Reading a nanobody's grip on a GIY-YIG nuclease family protein

The surface covered here is a mixed one: helical residues supply greasy patches and a few polar groups, a loop offers exposed backbone and an acidic side chain, and a short strand closes one edge. The target is a GIY-YIG nuclease family protein from Candidatus Bathyarchaeota archaeon, and the binder is a nanobody, a single-domain antibody fragment.

Target sequence: MKTMCVGIKSVKSVLSALEMISDIKGYYVLLIYMKANKQISVGKLGVKNFEKGYYVYTGSALGKGALSLGGRIRRHIRKQKTKKWHVDYLLSDENASVKAVVAGTAEQKMECKINKCLKEVFYAKISIMGFGSSDCTENCCSHLLFLGRTYKVVDRIISSLLREVNGDIYVLRFR
Starting binder sequence: QVQLVESGGGLVQPGRSLRLSCAASGYDFTYISMAWYRQAPGKQRELVASIRVGRPPKYADSVKGRFTISRDNGKNTVYLQMNSLKPEDTAVYYCNVARSRYWGQGTQVTVSS

Predicted structure:
Amino acid sequence: MKTMCVGIKSVKSVLSALEMISDIKGYYVLLIYMKANKQISVGKLGVKNFEKGYYVYTGSALGKGALSLGGRIRRHIRKQKTKKWHVDYLLSDENASVKAVVAGTAEQKMECKINKCLKEVFYAKISIMGFGSSDCTENCCSHLLFLGRTYKVVDRIISSLLREVNGDIYVLRFR
Amino acid sequence: QVQLVESGGGLVQPGRSLRLSCAASGYDFTYISMAWYRQAPGKQRELVASIRVGRPPKYADSVKGRFTISRDNGKNTVYLQMNSLKPEDTAVYYCNVARSRYWGQGTQVTVSS
């Protein structure tokens, strides 16, 4: 990876985690930072306003290979990609960066449960209706939550997951 | 690279105790399950005990009440306290994280008169 701006030890830790989850089913939470207010065209959702600040995006990875937990995460941290999901349009923008990924193992779909939990924990607002939730069966308005400026986001995500799910939790931190 | 190093095995008489240790490195396994497996000659590797922060430990029925799995907080080390050892506990004991492909070399436990 040409542009992972991490220390040598952090790069090894991220690579180890990606290898451990390369063929595993589960869910993931992306911690995304927007460094400036920006309008972004999000596929068929049209042009949407993104505020400066932190976002969390929750997704599922219940397939194999590229659709496994490792495959999905590798795709999301890569800058150059064919846009398939709503989150791809956001992450392709130069103002957006993935700061961390918190991933968990699960055999069944957990993203809606986790999204609802995180919305409560962070008192998060939904700024973009229908984002990443077109296949949701639990009436989530959005799987992208705006946190604004807040602190200890990764630790609070982990604490929430330790209460809500039984699987293993992997933490990947990017600088 | 993920590495696992088991230690603490040996030859003991029935009824005695051993404590196994496993040091894991290459990642921070704080929120990941760590487990002990064992494999007797000619048998399949079987789960003995597992532990994850925030959940009660799990044990195979054959070792409940005799074995205790524990973990050193803030470290990637897991232990297996094996009390009231029986000849049927004779096996190579392996440490594993998250049911991963990463295994240590194992440590031999032999329970014999």

Residues are numbered sequentially along each chain shown. On the target, the helical part of the site includes Ser13, Ser16, Ala17, Glu19, Met20, Ile158 and Leu162; the loop runs through Asn166, Gly167, Asp168 and Ile169; the strand adds Tyr170 and Val171. The binder meets them with three loops: CDR1 (here residues 26 to 33), CDR2 (52 to 55) and CDR3 (98 to 102). Structures and outcomes alike are computed, not measured, and whether any of these designs really binds is unknown. Each step changes the best design so far, and a changed design is carried forward only if it ranks better.

1. Problem: CDR1 takes p.Tyr31Lys, while CDR2 takes p.Arg52Lys and p.Arg55Ser. Can smaller or more flexible side chains hold the same ground? Solution: The modelled interface deteriorates greatly, and the starting design stays. Tyr31 had packed on target Ile158, Leu162 and Ile169, while both arginines had bonded to loop backbone and packed on Asn166. The new side chains have no reliable modelled placement. Lysine has no aromatic ring to offer that greasy patch, a likely part of the loss, though the three changes cannot be separated.

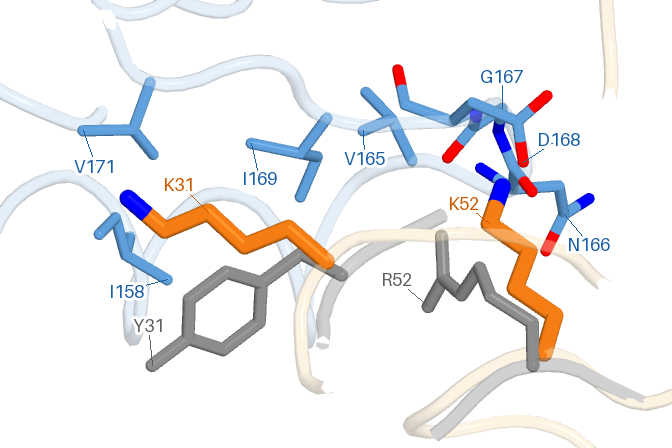
Close-up of p.Tyr31Lys and p.Arg52Lys, laid onto the earlier design's pose, with target residues including Ile158, Asn166 and Ile169. Here and below, any dashes link polar atoms that lie close in one sampled model; the discussion ignores those that don't recur across predictions.

2. Problem: Now p.Tyr27Trp in CDR1 joins p.Arg52Val and p.Arg55Leu in CDR2. What happens when the binder trades polar groups for bulk and grease? Solution: Predicted affinity is lower, by a plain margin, so the best design so far is kept. Tyr27 had packed on Ser13, Ala17, Met20 and Tyr170, with its side chain hydrogen-bonded to the backbone of Val171. Arg55 had reached Asn166 and the backbone of Leu162 and Val165. No new contacts can be read with confidence. Leucine at 55 cannot make side-chain hydrogen bonds, which probably hurts, but the blame is shared.

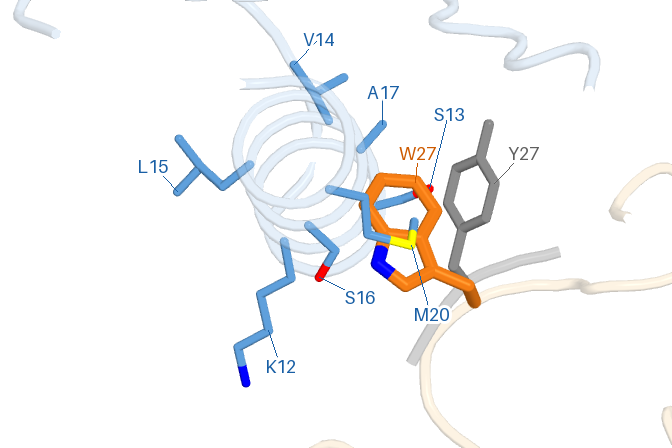
Close-up of p.Tyr27Trp, laid onto the earlier design's pose, with target residues including Ser13, Ala17 and Met20.

3. Problem: One change falls in each loop: p.Ser33Lys, p.Arg55Tyr and p.Tyr102Arg. Does moving positive charge around the interface help? Solution: Predicted binding is much reduced, and nothing is carried forward. Ser33 had hydrogen-bonded to target Asp168 through both backbone and side chain, Arg55 had held the loop around Asn166, and Tyr102 had packed on Met20. The replacements cannot be placed dependably. A charged arginine is probably a poorer partner for greasy Met20 than a tyrosine ring, though this accounts for only one of three changes.

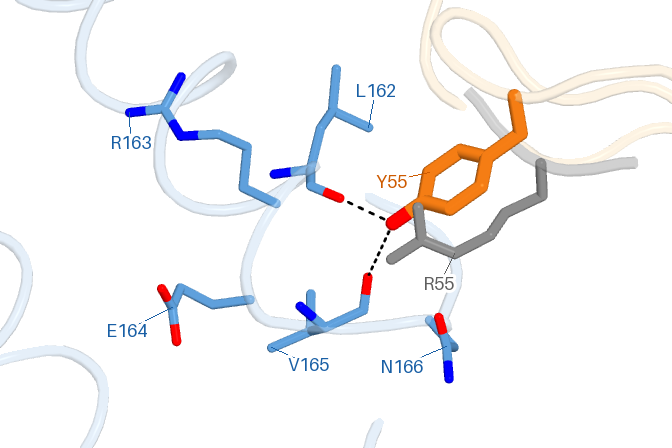
Close-up of p.Arg55Tyr with target residues including Leu162, Val165 and Asn166.

4. Problem: Consider p.Phe29Ser in CDR1 together with p.Arg52Ile and p.Arg55Tyr in CDR2. Can the site do without a phenylalanine and two arginines? Solution: The predicted interface is far worse, leaving the starting design in place. Phe29 had packed on Met20, and the two arginines had bonded along the Leu162 to Gly167 stretch. None of the three new residues has a trustworthy modelled position. Serine is small and polar, so it likely leaves Met20 poorly covered; how much the CDR2 changes add is unclear.

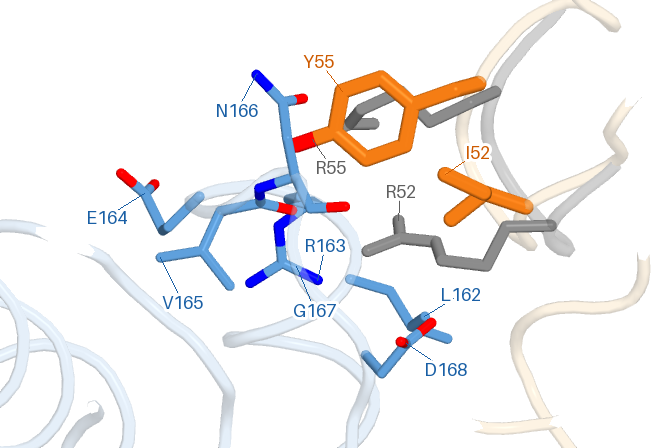
Close-up of p.Arg55Tyr and p.Arg52Ile, laid onto the earlier design's pose, with target residues including Leu162, Asn166 and Asp168.

5. Problem: A single change, p.Phe29Leu, swaps one greasy CDR1 side chain for another. Is being greasy enough? Solution: No: predicted affinity is far lower, and Phe29 remains. Because this change stands alone, the loss belongs to it. Phe29 had packed on Met20, whereas Leu29 has no dependable modelled contact. Leucine is smaller and lacks the aromatic ring, which suggests that the size and shape of the side chain matter here as well as its grease.

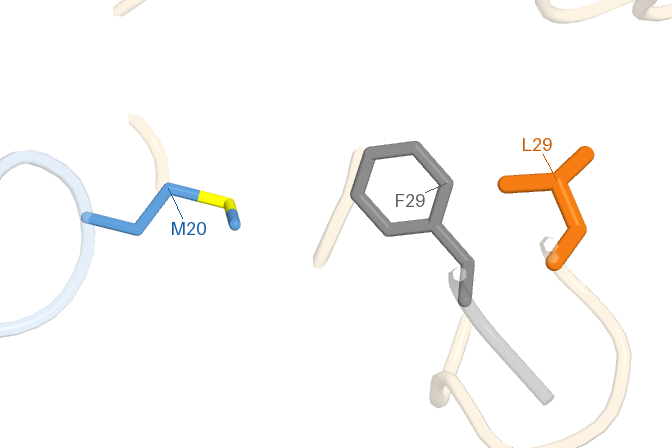
Close-up of p.Phe29Leu, laid onto the earlier design's pose, with target residue Met20.

6. Problem: Two CDR1 residues grow, one by a little and one by a lot: p.Gly26Ala and p.Ile32Tyr. Is there room? Solution: Predicted binding falls sharply, so both changes are dropped. Gly26 had used its backbone to hydrogen-bond with target Ser16, and Ile32 had packed on Asp168 and Tyr170. Neither contact can be confirmed in the new model. Tyrosine is much larger than isoleucine and may not fit the same space, but the step does not show which change does the damage.

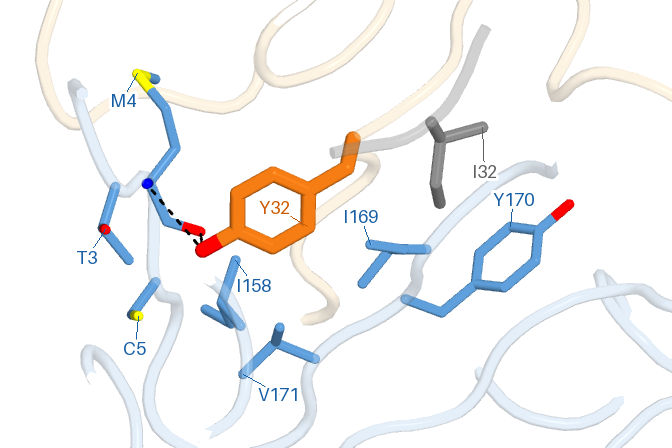
Close-up of p.Ile32Tyr with target residues including Ile158, Ile169 and Tyr170.

7. Problem: Next come p.Gly26Thr in CDR1 and p.Arg55Ser in CDR2. Could two small hydroxyl-bearing residues serve as well? Solution: The modelled interface deteriorates badly, and the best design so far is unchanged. Gly26 had offered its backbone to Ser16; Arg55 had hydrogen-bonded to Asn166 and to the backbone of Leu162 and Val165. Neither replacement settles convincingly in the model. Serine is polar but much shorter than arginine, so it probably cannot cover the same reach. The threonine may contribute too.

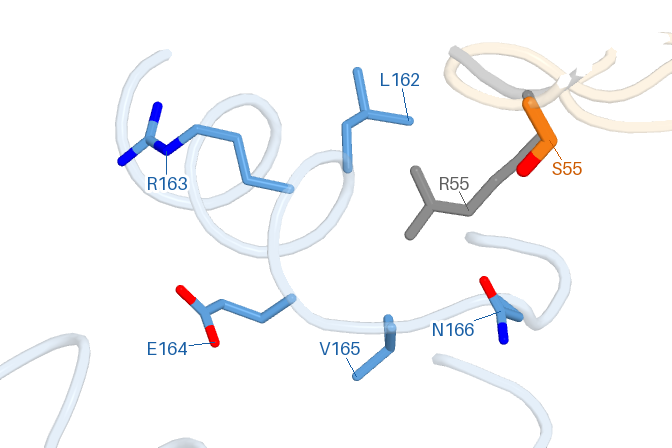
Close-up of p.Arg55Ser, laid onto the earlier design's pose, with target residues including Leu162, Val165 and Asn166.

8. Problem: A hydroxyl is added at one CDR1 position and removed at another, by p.Phe29Tyr and p.Tyr31Phe. Does so small an exchange matter? Solution: It matters a great deal: predicted affinity drops far below that of the best design so far, which stands. Phe29 had packed on Met20, and Tyr31 on Ile158, Leu162 and Ile169, with a backbone-to-backbone hydrogen bond to Ile169. The model gives no secure placement for either new residue. A polar hydroxyl near Met20 may be unwelcome, but the pair cannot be untangled.

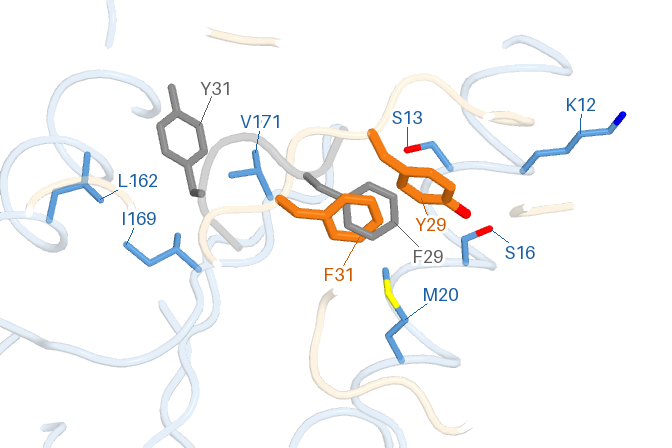
Close-up of p.Tyr31Phe and p.Phe29Tyr, laid onto the earlier design's pose, with target residues including Met20, Leu162 and Ile169.

9. Problem: Two residues without steady target contacts change: p.Gly54Ser in CDR2 and p.Arg99Asn in CDR3. Can such positions move the result? Solution: They can. The modelled interface improves plainly, and this becomes the best design so far. Ser54 gains only a light touch on Leu162, and Asn99 still has no steady contact. Meanwhile Arg52 loses its side-chain hydrogen bonds to the backbone of Asn166 and Gly167. The contacts therefore do not explain the gain, and it cannot be assigned to either change.

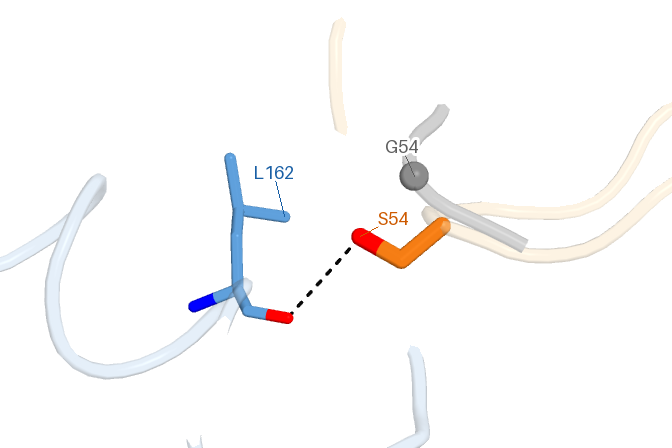
Close-up of p.Gly54Ser with target residue Leu162.

10. Problem: CDR1 is rebuilt at three places, with p.Gly26Tyr, p.Tyr27Ile and p.Tyr31Met. Will flexible, greasy residues replace two tyrosines? Solution: Predicted binding is drastically reduced, and the previous step's design is retained. Tyr27 had packed on Ala17 and Met20 and hydrogen-bonded to the backbone of Val171; Tyr31 had covered Ile158, Leu162 and Ile169. The replacements find no reliable position. Isoleucine cannot make the side-chain hydrogen bond that Tyr27 made, a plausible part of a shared failure.

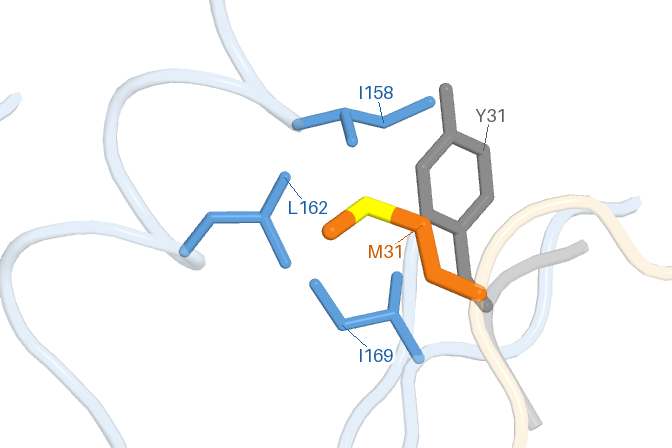
Close-up of p.Tyr31Met, laid onto the earlier design's pose, with target residues Ile158, Leu162 and Ile169.

11. Problem: In CDR2 there is p.Val53Ala; in CDR3, p.Arg101Phe. What does the site make of a trimmed side chain and a lost charge? Solution: The predicted interface is much poorer, so neither change is kept. Val53 had made only slight contact with Leu162, Gly167 and Asp168, while Arg101 had formed a salt bridge with target Glu19. The new contacts are uncertain. Phenylalanine carries no charge to pair with Glu19, which may contribute, but the two changes were made together.

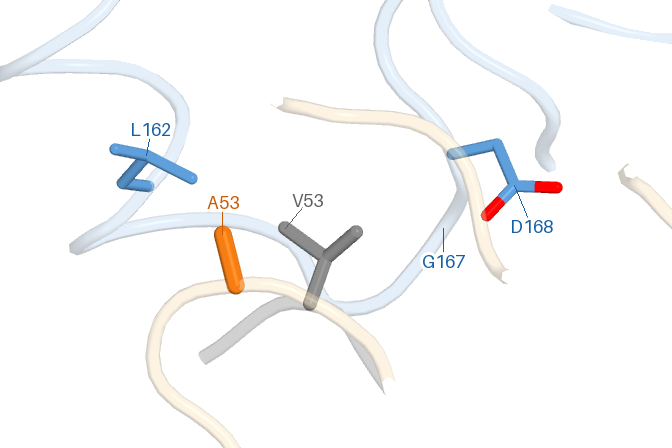
Close-up of p.Val53Ala with target residues Leu162, Gly167 and Asp168.

12. Problem: This step combines p.Gly26Pro and p.Tyr27Phe in CDR1 with p.Val53Lys in CDR2. Can the first loop tolerate a rigid residue and a missing hydroxyl? Solution: Predicted affinity is again far lower, and the best design so far survives intact. Gly26 had bonded to Ser16 through its backbone, Tyr27 to the backbone of Val171 through its side chain. Neither bond can be seen with confidence afterwards. Phenylalanine keeps the ring but cannot make that side-chain hydrogen bond, a likely cost among three possible ones.

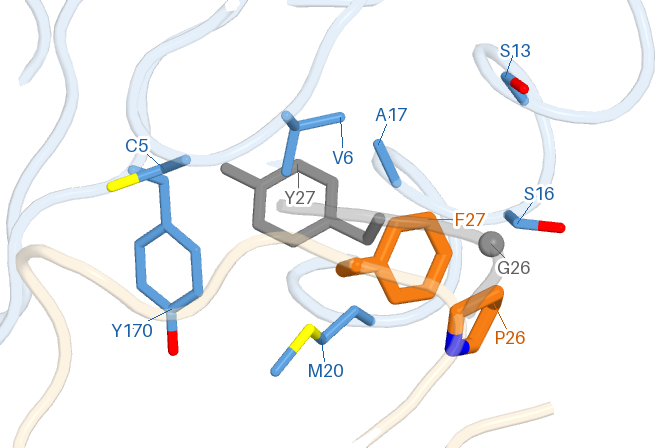
Close-up of p.Tyr27Phe and p.Gly26Pro with target residues including Ser16, Met20 and Tyr170.

13. Problem: A lone CDR3 change, p.Ser100Arg, puts a long charged side chain where a small one had no steady contact. Does it find a partner? Solution: It finds none, yet the modelled interface plainly improves and the change is carried forward. Arg100 has no steady target contact, and neighboring Arg101 even loses its salt bridge with Glu19. So the gain belongs to this change, but the contacts leave it unexplained. It also shows that losing that salt bridge need not by itself lower the predicted result.

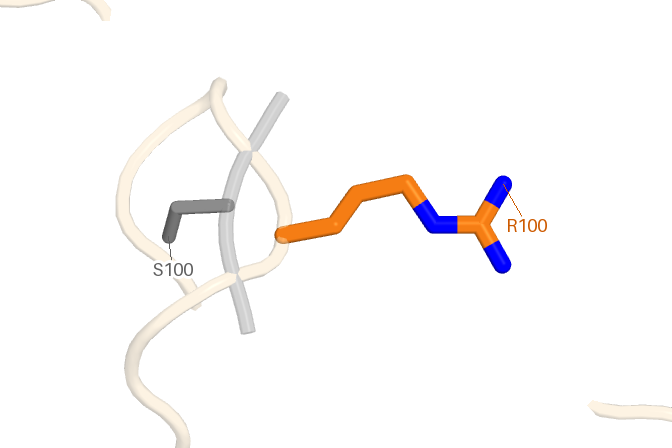
Close-up of p.Ser100Arg, with no target residue close enough to be drawn.

14. Problem: Three modest-looking swaps arrive together: p.Tyr31Trp and p.Ile32Leu in CDR1, and p.Ala98Gly in CDR3. Does keeping the general character of each residue suffice? Solution: It does not; predicted binding is heavily reduced and the three are discarded. Tyr31 had packed on Ile158, Leu162 and Ile169, Ile32 on Asp168 and Tyr170, and Ala98 had lightly met Asp168. None of the successors is placed with confidence. Tryptophan is bulkier than tyrosine and may not fit the same patch, though the other two changes remain suspects.

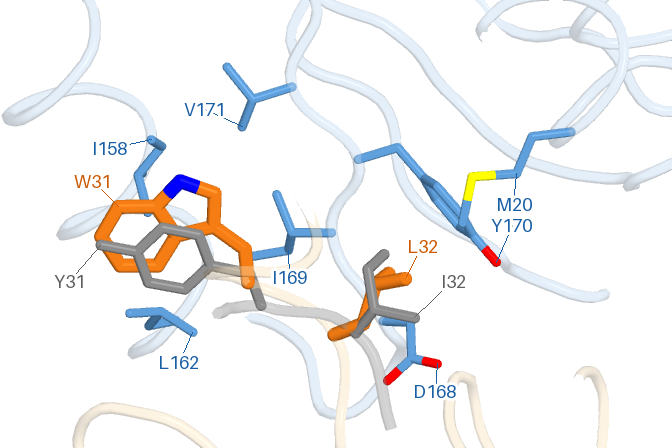
Close-up of p.Tyr31Trp and p.Ile32Leu with target residues including Ile158, Asp168 and Tyr170.

15. Problem: Now p.Ser54Val in CDR2 meets p.Ala98Lys and p.Asn99Ile in CDR3. Would grease and a new charge serve better at the rim? Solution: The modelled interface deteriorates severely, so the best design so far keeps its serine, alanine and asparagine. The side chain of Ser54 had hydrogen-bonded to the backbone of Leu162, Ala98 had lightly met Asp168, and Asn99 had no steady contact. What replaces them is unclear. Valine cannot make the hydrogen bond serine made, which may explain part of the loss.

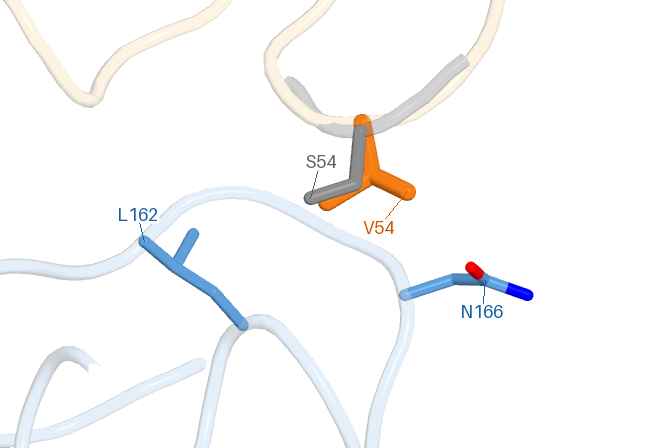
Close-up of p.Ser54Val, laid onto the earlier design's pose, with target residues Leu162 and Asn166.

16. Problem: Take p.Ser33Thr in CDR1 with p.Arg52Phe and p.Arg55Lys in CDR2. Can an aromatic ring and a lysine take over from two arginines? Solution: Predicted affinity is plainly higher, and all three changes enter the best design so far. Thr33 keeps both hydrogen bonds to Asp168. Phe52 packs on Leu162, Gly167 and Asp168, where Arg52 had lost steady contact, and Lys55 hydrogen-bonds to Asn166, which Arg55 had only grazed. The added contacts probably help, but the credit stays with the group.

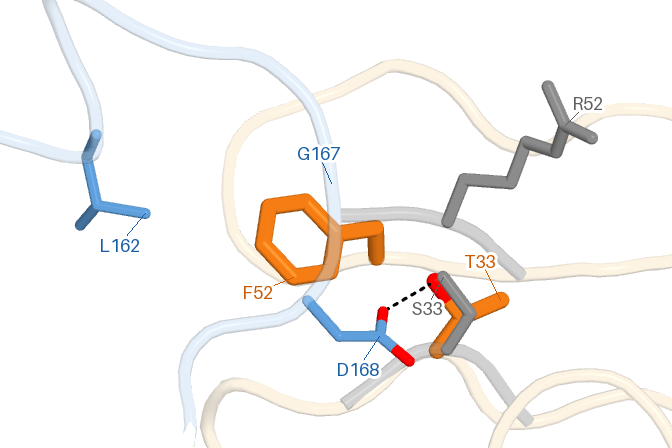
Close-up of p.Ser33Thr and p.Arg52Phe with target residues Leu162, Gly167 and Asp168.

17. Problem: CDR1 receives p.Tyr31Met, and CDR2 receives p.Phe52Glu and p.Ser54Leu. How does the loop respond to an acidic side chain? Solution: Poorly: predicted binding is greatly reduced, and the previous step's design remains. Tyr31 had packed on Ile158, Leu162 and Ile169, Phe52 on Leu162, Gly167 and Asp168, and Ser54 had lightly met Leu162. No new contact is dependable. Glutamate brings negative charge near target Asp168, also negative, so repulsion is a reasonable suspicion, with the other two changes possibly adding to it.

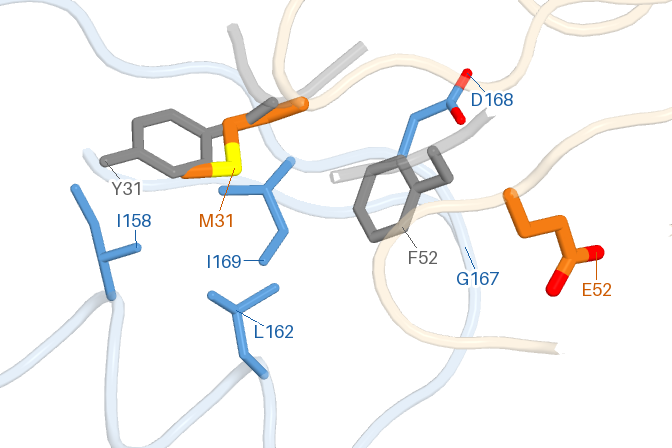
Close-up of p.Tyr31Met and p.Phe52Glu with target residues including Ile158, Leu162 and Asp168.

18. Problem: Finally, p.Phe29Tyr in CDR1 is paired with p.Tyr102Lys in CDR3. Can both still cover Met20? Solution: Only partly, and the modelled interface is far worse, so neither change is adopted. Tyr29 merely grazes Met20, where Phe29 had packed firmly. Lys102 still packs on Met20 but loses the hydrogen bond Tyr102 had made to Glu19. The weaker cover and the missing bond both fit the decline, and the step does not separate them.

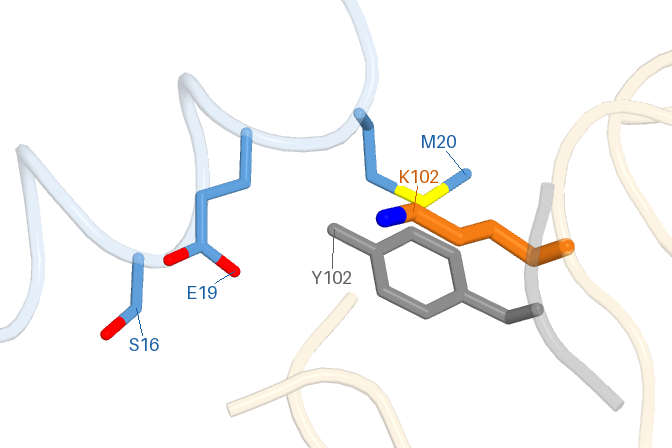
Close-up of p.Tyr102Lys with target residues Ser16, Glu19 and Met20.

The overall best is therefore the design from step 16, which carries p.Ser33Thr, p.Arg52Phe, p.Gly54Ser, p.Arg55Lys, p.Arg99Asn and p.Ser100Arg. Its predicted affinity is far higher than the starting design's.

Final binder sequence: QVQLVESGGGLVQPGRSLRLSCAASGYDFTYITMAWYRQAPGKQRELVASIFVSKPPKYADSVKGRFTISRDNGKNTVYLQMNSLKPEDTAVYYCNVANRRYWGQGTQVTVSS

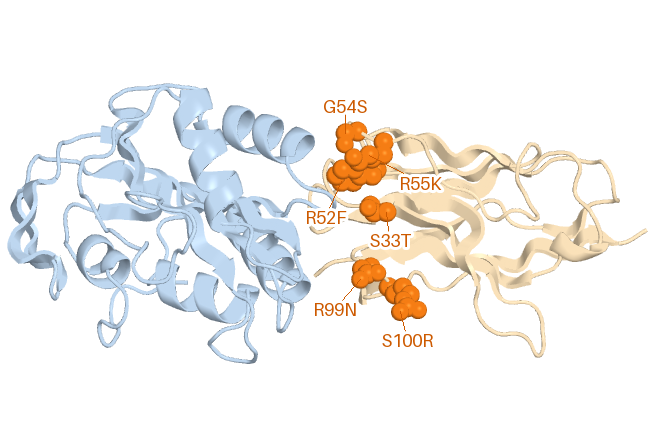
The whole final complex, target pale blue and binder pale orange, with the side chains that differ from the start as orange spheres.

What does this target want from a binder? The predictions favor keeping most of CDR1. Phe29 on Met20 is the clearest case, since leucine alone is costly there; serine and tyrosine also fail, though in company. Tyr27 and Tyr31 appear to need their full tyrosine character, for every substitute tried comes with a loss, always alongside other changes. With the same reservation, Gly26 is best left as glycine and Ile32 as isoleucine. Position 33 suits a small hydroxyl-bearing residue facing Asp168: serine and threonine both serve, while lysine appears only in a losing group.

In CDR2, the predictions favor an aromatic ring at 52 and a lysine at 55 that can reach Asn166, a pairing tested only together with Thr33. Acid at 52, next to Asp168, is best avoided, as are serine, leucine and tyrosine at 55. Val53 is safest unchanged, and serine at 54 looks better than valine or leucine. In CDR3, Tyr102 suits Met20 and Glu19 better than arginine or lysine seems to, and Arg101 is worth keeping, although its salt bridge is dispensable. Ala98 is also best left alone. Arg100 helps by itself and Asn99 helps alongside Ser54, for reasons the contacts do not reveal.